Mutating a minibinder against a Nudix hydrolase domain-containing protein

The target is a Nudix hydrolase domain-containing protein from Gammaproteobacteria: MSNAQAPARQAATVVILRDGPKGLETLIMRKNSRANFLGGFWVFPGGSVEEQDQAESEQQTLKNAAARETLEEAALTINPDELVYISRWITPETAPKRFDTHFFLAPANSSEVIVDGGEIVDSDWVTPTEAISRQEEKDIEMMPPTLVTFHWLQQCASVAEAIQHFQDKEPLTFLPKANFADEQLVMLYPGDAGYESGDPDVAGARHRCLLVDGCWRYVHSS

The starting design is a 64-residue minibinder: MKMTDEEVEEFFRKLKKALKVKSEEEAYEKFPGLANFLMDQLIAANGPESAPRLYRILKRVFDE

Predicted complex (target, then binder):
Amino acid sequence: MSNAQAPARQAATVVILRDGPKGLETLIMRKNSRANFLGGFWVFPGGSVEEQDQAESEQQTLKNAAARETLEEAALTINPDELVYISRWITPETAPKRFDTHFFLAPANSSEVIVDGGEIVDSDWVTPTEAISRQEEKDIEMMPPTLVTFHWLQQCASVAEAIQHFQDKEPLTFLPKANFADEQLVMLYPGDAGYESGDPDVAGARHRCLLVDGCWRYVHSS
Amino acid sequence: MKMTDEEVEEFFRKLKKALKVKSEEEAYEKFPGLANFLMDQLIAANGPESAPRLYRILKRVFDE
């Protein structure tokens, strides 16, 4: 049934940036393997919008959720008014557990992270290049939205450059379509020649993630 | 949306090829996050009572 899909829960995720000893770095955190959602993955701070986050606008509500989750999961305080909205990722329509996740950038006010110890069991400050390499080496697992974000940040040398890059641009919205091509799991994104039909074999522009030998690869080309 | 055993088997066969693993044990060792995520999604789609059936099919297909 084309219109019979699970409702998506609203969520906010924050990419915390610092100018660290290795260059531009972000905070990633490891979910407990027994967590109800995304157990075993490395993720940015974030979670579902809760009643306490409500504000006069949807965007302010999301920013409040991002700040609350960052404090809860990492013991870091960020100012919701300083968040820069960069992307929106909506779980595929065919999935039974769906999130409508809004991604923000924020500069770090402190580098001292204290994980909550229950749902989050570890943390690390990584450069985008390091994160991509570690995923390719199977040292860490991340979902495509996290990987794609690292690919974007790889082009930025500093916190200021990253914020400048995104602050005046429309956030990209992703509603991935999953399929298989050549025995590889493919996540198609808007702008891919095959996106409208869901057919990964349509020739033309690419905007997708591929699961190649157990590792996600991001391809964005015209 | 409930899946038949055949649909579950086909999905797991494609997934096993994509992950290039020889067994269920290897899949969880190398890709614990993805394995957990996919099983949680399948259980949610098929109902919580389906979990024993889904894990039996997973093990059978991956350990072939």

All structures and binding outcomes here are computed predictions, with no experimental measurements behind them.

What happens when the first step makes F31L, in the loop before the binder's third helix? Computed binding goes down sharply. F31 rests against the target's K138 and G214, whereas the leucine variant cannot be placed reliably on the target. Leucine is hydrophobic too, so this site may need the reach and flat face of a ring. The starting design remains the incumbent, the best design so far and the one on which the next step builds.

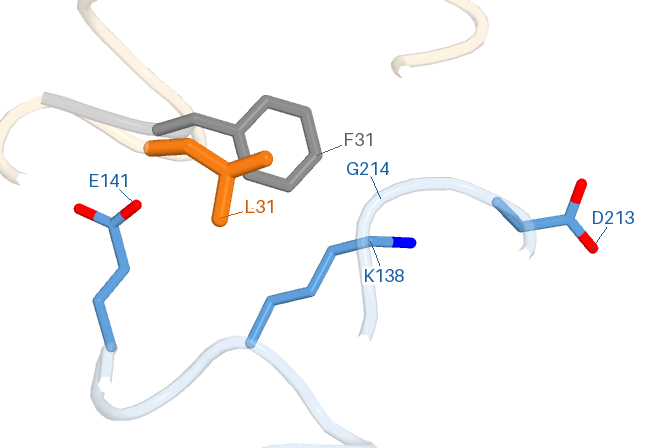
F31L is laid onto the earlier design's pose near target K138, E141, D213 and G214, with the old side chain gray, the new one orange and the target's residues blue. Here and below, any dashes link polar atoms that lie close in one sampled model; the text counts only contacts that most of the models share.

How does K17H, in the binder's first helix, compare? Predicted binding is about the same. The lysine forms a salt bridge with the target's E183, while histidine hydrogen-bonds to that glutamate and lies against it. Histidine is usually uncharged, which suggests that a full positive charge is dispensable here. The incumbent keeps K17.

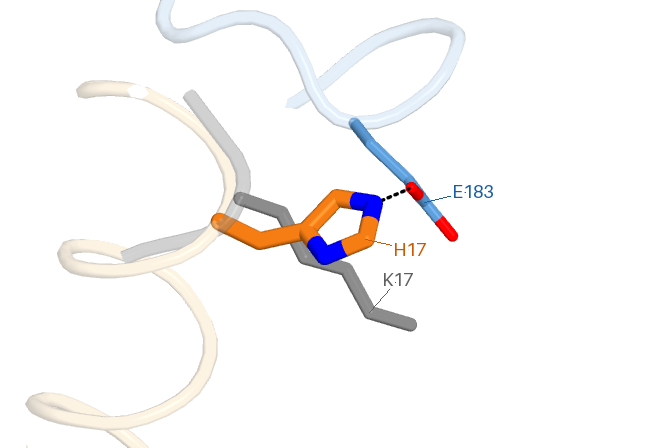
K17H is shown beside target E183.

What does A45S do in the third helix? Computed binding hardly moves. Alanine and serine both touch the target's P96, and the added hydroxyl finds no hydrogen-bond partner on the target. One small side chain seems to serve as well as the other, and A45 stays.

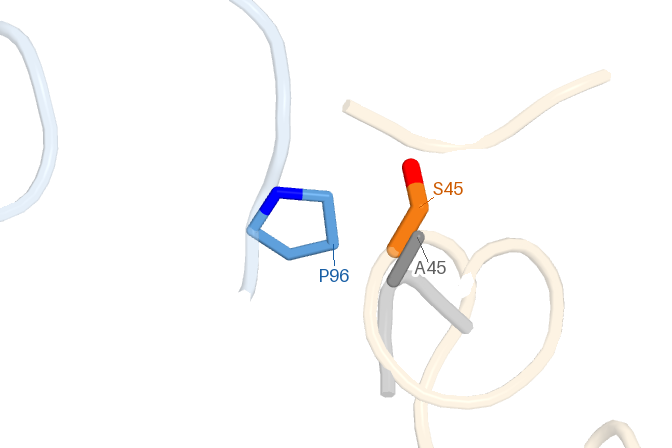
A45S is shown next to target P96.

What if P32T, L34M and A44Y, all in the third helix, arrive together? The combination is expected to hurt binding badly. In the incumbent, P32 only grazes the target's G39 and E141, the backbone of L34 hydrogen-bonds to E141, and A44 sits against P96 and K97. The variant has no dependable binding arrangement. Losing a rigid proline at the start of the helix, swapping leucine for flexible methionine or adding a bulky tyrosine could each be responsible, and this step cannot separate them. All three are dropped.

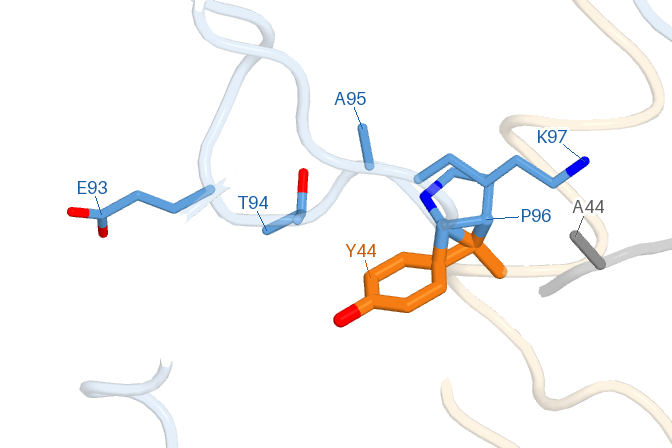
A44Y is shown with target E93, T94, A95, P96 and K97.

What comes of F37I, farther along that helix? It is predicted to weaken binding. The binder's F37 nestles into a hydrophobic patch made of the target's own F37, L38 and M143, and with isoleucine the binder's placement becomes uncertain. A shorter side chain that branches close to the backbone probably cannot cover this patch as the ring does. The phenylalanine is retained.

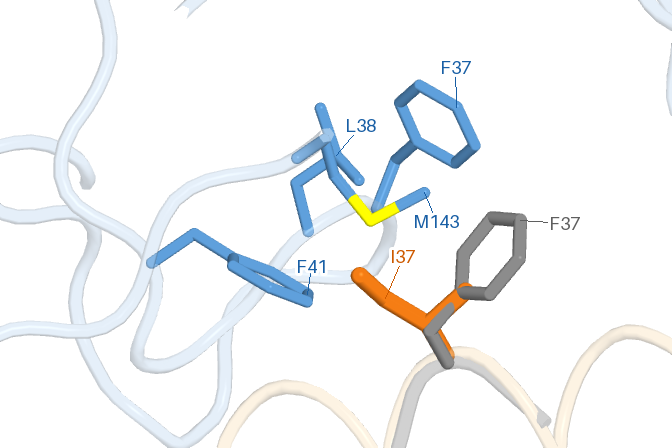
F37I is laid onto the earlier design's pose among target F37, L38, F41 and M143.

How much difference does a single methyl group make in G33A, near the start of the third helix? Computed binding goes up sharply. Glycine offers only a backbone hydrogen bond to the target's E141. Alanine keeps that bond and also fits against the target's G40, F41 and E141. The methyl group plausibly fills a small hollow, and alanine also favors a helix more than glycine does.

The interface shifts around it. The binder's L34 now meets the target's F41 and L211, and its A18 forms a backbone-to-backbone hydrogen bond with the target's D213. Farther along the third helix, the binder's Q41 and A44 lose their contacts with the target's K97, and A45 lets go of P96. The gains apparently outweigh these losses, and the G33A design becomes the incumbent.

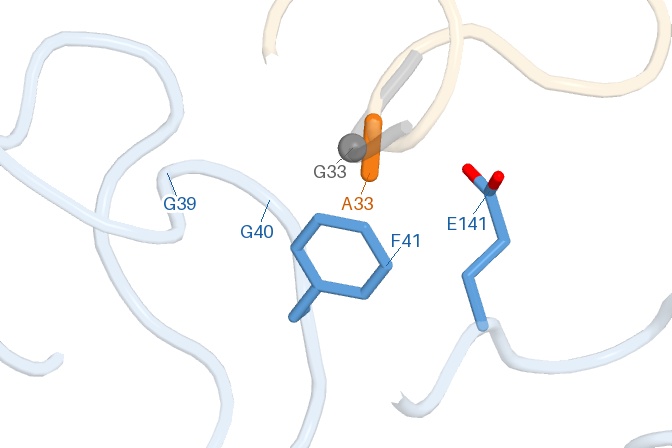
G33A is shown with target G39, G40, F41 and E141.

What about L34F, at the very next position? It is predicted to weaken binding greatly. Phenylalanine preserves leucine's contacts with the target's F41 and L211 and the backbone hydrogen bond to E141, and it even reaches W216. However, the backbone bond between the binder's A18 and the target's D213 disappears, as does the contact of the binder's Q41 with P96. The ring may be too large for the space, nudging the binder out of its seat. Touching more of the target locally need not improve the whole, and L34 stays.

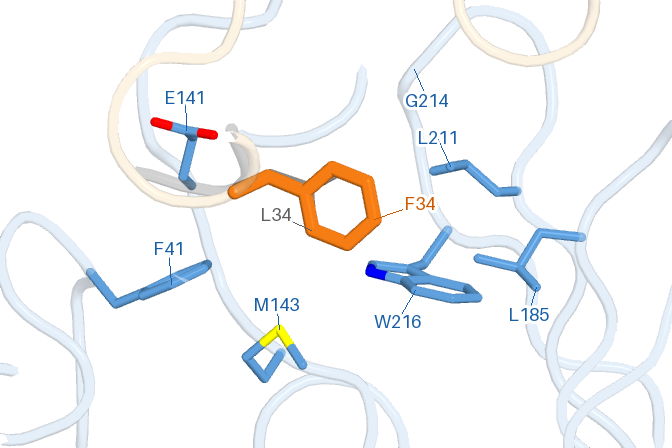
L34F is shown amid target F41, E141, M143, L185, L211, G214 and W216.

How does the binder fare with K2N near its N terminus, F31N in the loop and A44M in the third helix? Computed binding goes down by a large margin. Position 2 has no lasting contact with the target in either form. N31 still touches the target's G214 but loses K138, while M44 adds K97 to its contact with P96. Elsewhere, the binder's K20 gains a salt bridge to D213, but A18 loses a backbone hydrogen bond to G214 and the binder's Q41 leaves P96. Removal of the ring at 31 is a reasonable suspect given F31L, though the mutations cannot be judged separately here. None is kept.

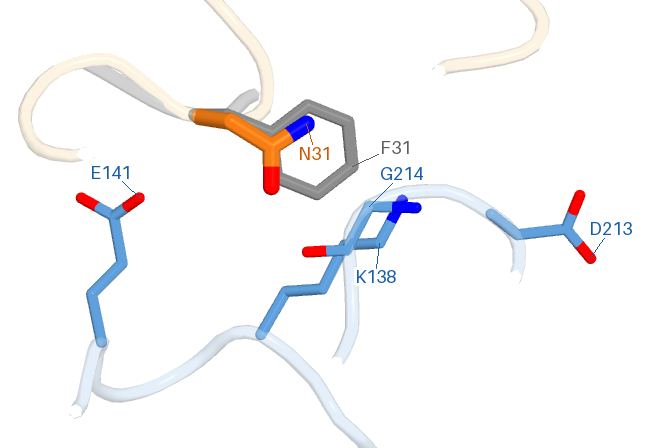
F31N is shown near target K138, E141, D213 and G214.

Back at position 33, what does A33L bring? It is expected to hurt binding severely. Alanine lies close against the target's G40, F41 and E141, and the leucine variant finds no convincing fit. Taken together, glycine, alanine and leucine suggest a hollow with room for a methyl group but not for a long, branched side chain. The incumbent keeps A33.

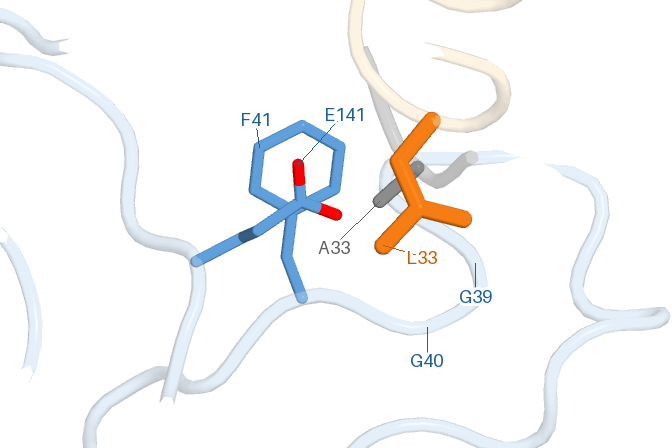
A33L is shown with target G39, G40, F41 and E141.

What is the effect of Q41V, in the binder's third helix? Computed binding goes down steeply. The glutamine leans on the target's P96, and with valine no trustworthy complex emerges. Valine is shorter, cannot hydrogen-bond through its side chain and is less suited to a helix. Any of these could matter, since the P96 contact alone does not explain so large a drop. The glutamine stays.

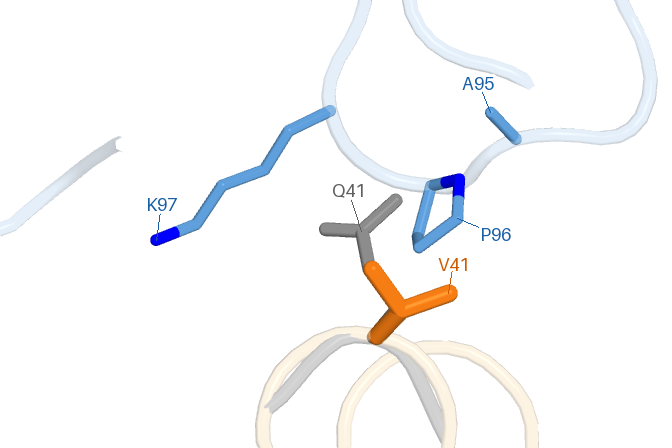
Q41V is laid onto the earlier design's pose beside target A95, P96 and K97.

Does A18G, in the first helix, change anything? Predicted binding stays roughly level. The backbone of A18 hydrogen-bonds to the backbones of the target's D213 and G214. Glycine holds on to D213 only, and the binder's Q41 slips off P96. The remaining bond needs no side chain, which may be why the mutation is tolerated. The incumbent is unchanged.

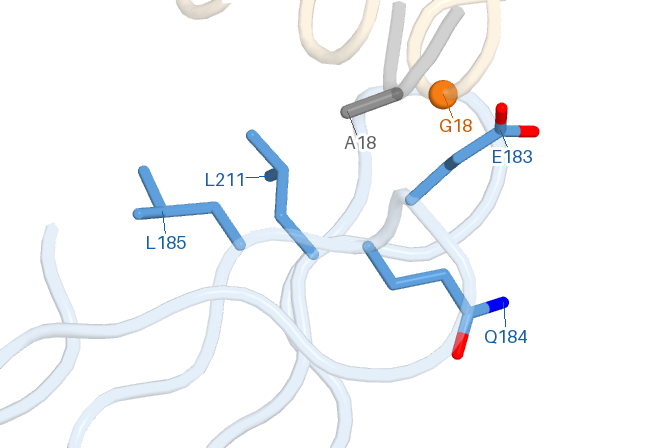
A18G is shown near target E183, Q184, L185 and L211.

What follows from L38F, in the middle of the binder's third helix? It is predicted to strengthen binding. The leucine has no consistent contact with the target, whereas phenylalanine reaches the target's L185 and L211. The binder's F37 loses touch with the target's F37, but covering these hydrophobic strand residues seems worth that price. The same substitution fared differently at position 34, perhaps because leucine already fills that space while here it falls short. F38 joins A33 in the new incumbent.

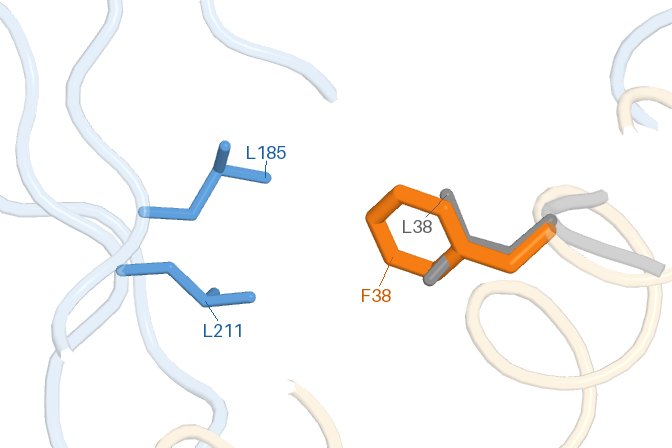
L38F is shown with target L185 and L211.

What does a charge reversal, E29R, do in the second helix? Computed binding is essentially unchanged. Neither glutamate nor arginine engages the target in a sustained way, so the charge probably has little to act on. The mutation is not carried forward.

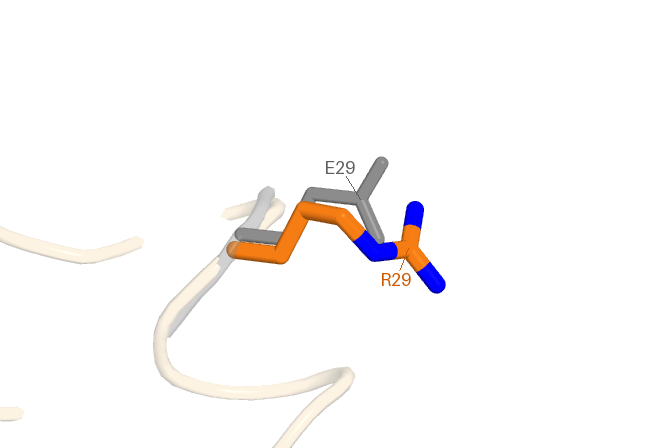
E29R is shown with no target residue close enough to be drawn.

What happens with K17A in the first helix, K20G in the loop after it and A44E in the third helix? Together they are expected to help binding. A17 still touches the target's E183, although the salt bridge is gone. G20 only brushes D213, where lysine lay against it, and E44 contacts P96 as alanine did. Meanwhile, the binder's A18 gains contact with the target's Q184, and its L19 forms a backbone-to-backbone hydrogen bond with G214. Trimming the lysines may let this stretch settle closer to the target, but no single mutation can be credited. All three enter the incumbent.

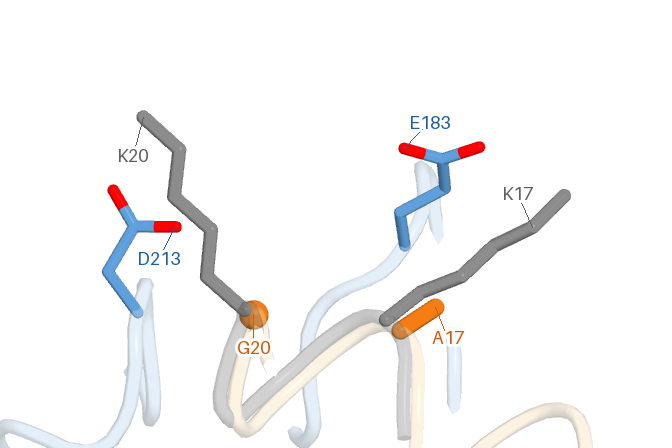
K17A and K20G are shown with target E183 and D213.

And what of A45L, a bulkier residue in the third helix? It leaves predicted binding about where it was. In this incumbent A45 again touches the target's P96, and leucine does the same without finding a new partner. As serine was also tolerated, the position appears to have room for variety. Alanine is kept.

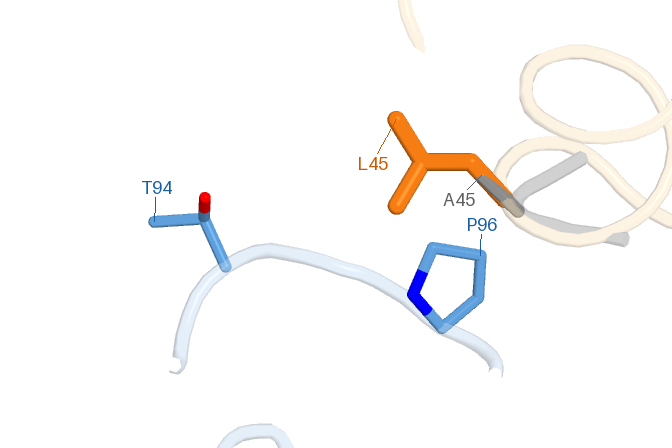
A45L is shown beside target T94 and P96.

The best design overall carries K17A, K20G, G33A, L38F and A44E. Its computed binding is far above that of the start, and its interface is predicted with confidence. Its sequence is: MKMTDEEVEEFFRKLKAALGVKSEEEAYEKFPALANFFMDQLIEANGPESAPRLYRILKRVFDE

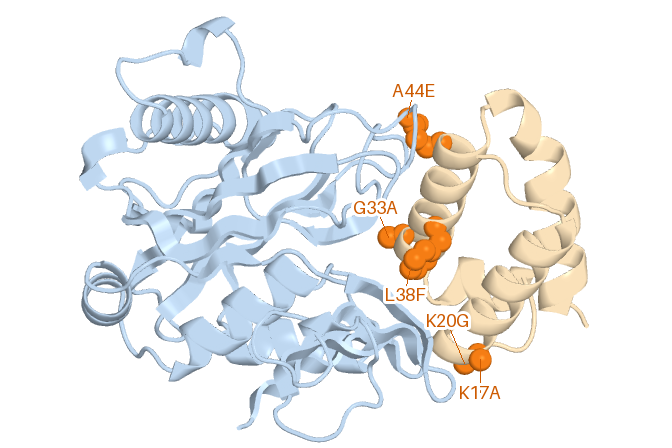
The whole final complex is shown with the target pale blue, the binder pale orange and the side chains that differ from the start as orange spheres.

For this target, the predictions favor a closely fitted hydrophobic face on the binder's third helix. Position 33 does best with alanine against the target's G40, F41 and E141, and position 34 with leucine against the target's F41, while both backbones hydrogen-bond to E141. Phenylalanine is favored at binder position 31 against the target's K138 and G214, at 37 against its L38, F41 and M143, and at 38 against its L185. Glutamine is preferred to valine at binder position 41, beside the target's P96.

The first helix adds backbone hydrogen bonds from A18 and L19 to the target's D213 and G214 loop, with alanine at 17, glycine at 20 and the more distant glutamate at 44 favored as a set. The binder's F11 and K14 rest on the target's F180, though neither was varied. Positions 17, 29 and 45 appear forgiving. What the predictions discourage is extra bulk at binder positions 33 and 34, giving up the rings at 31 and 37, and valine at 41.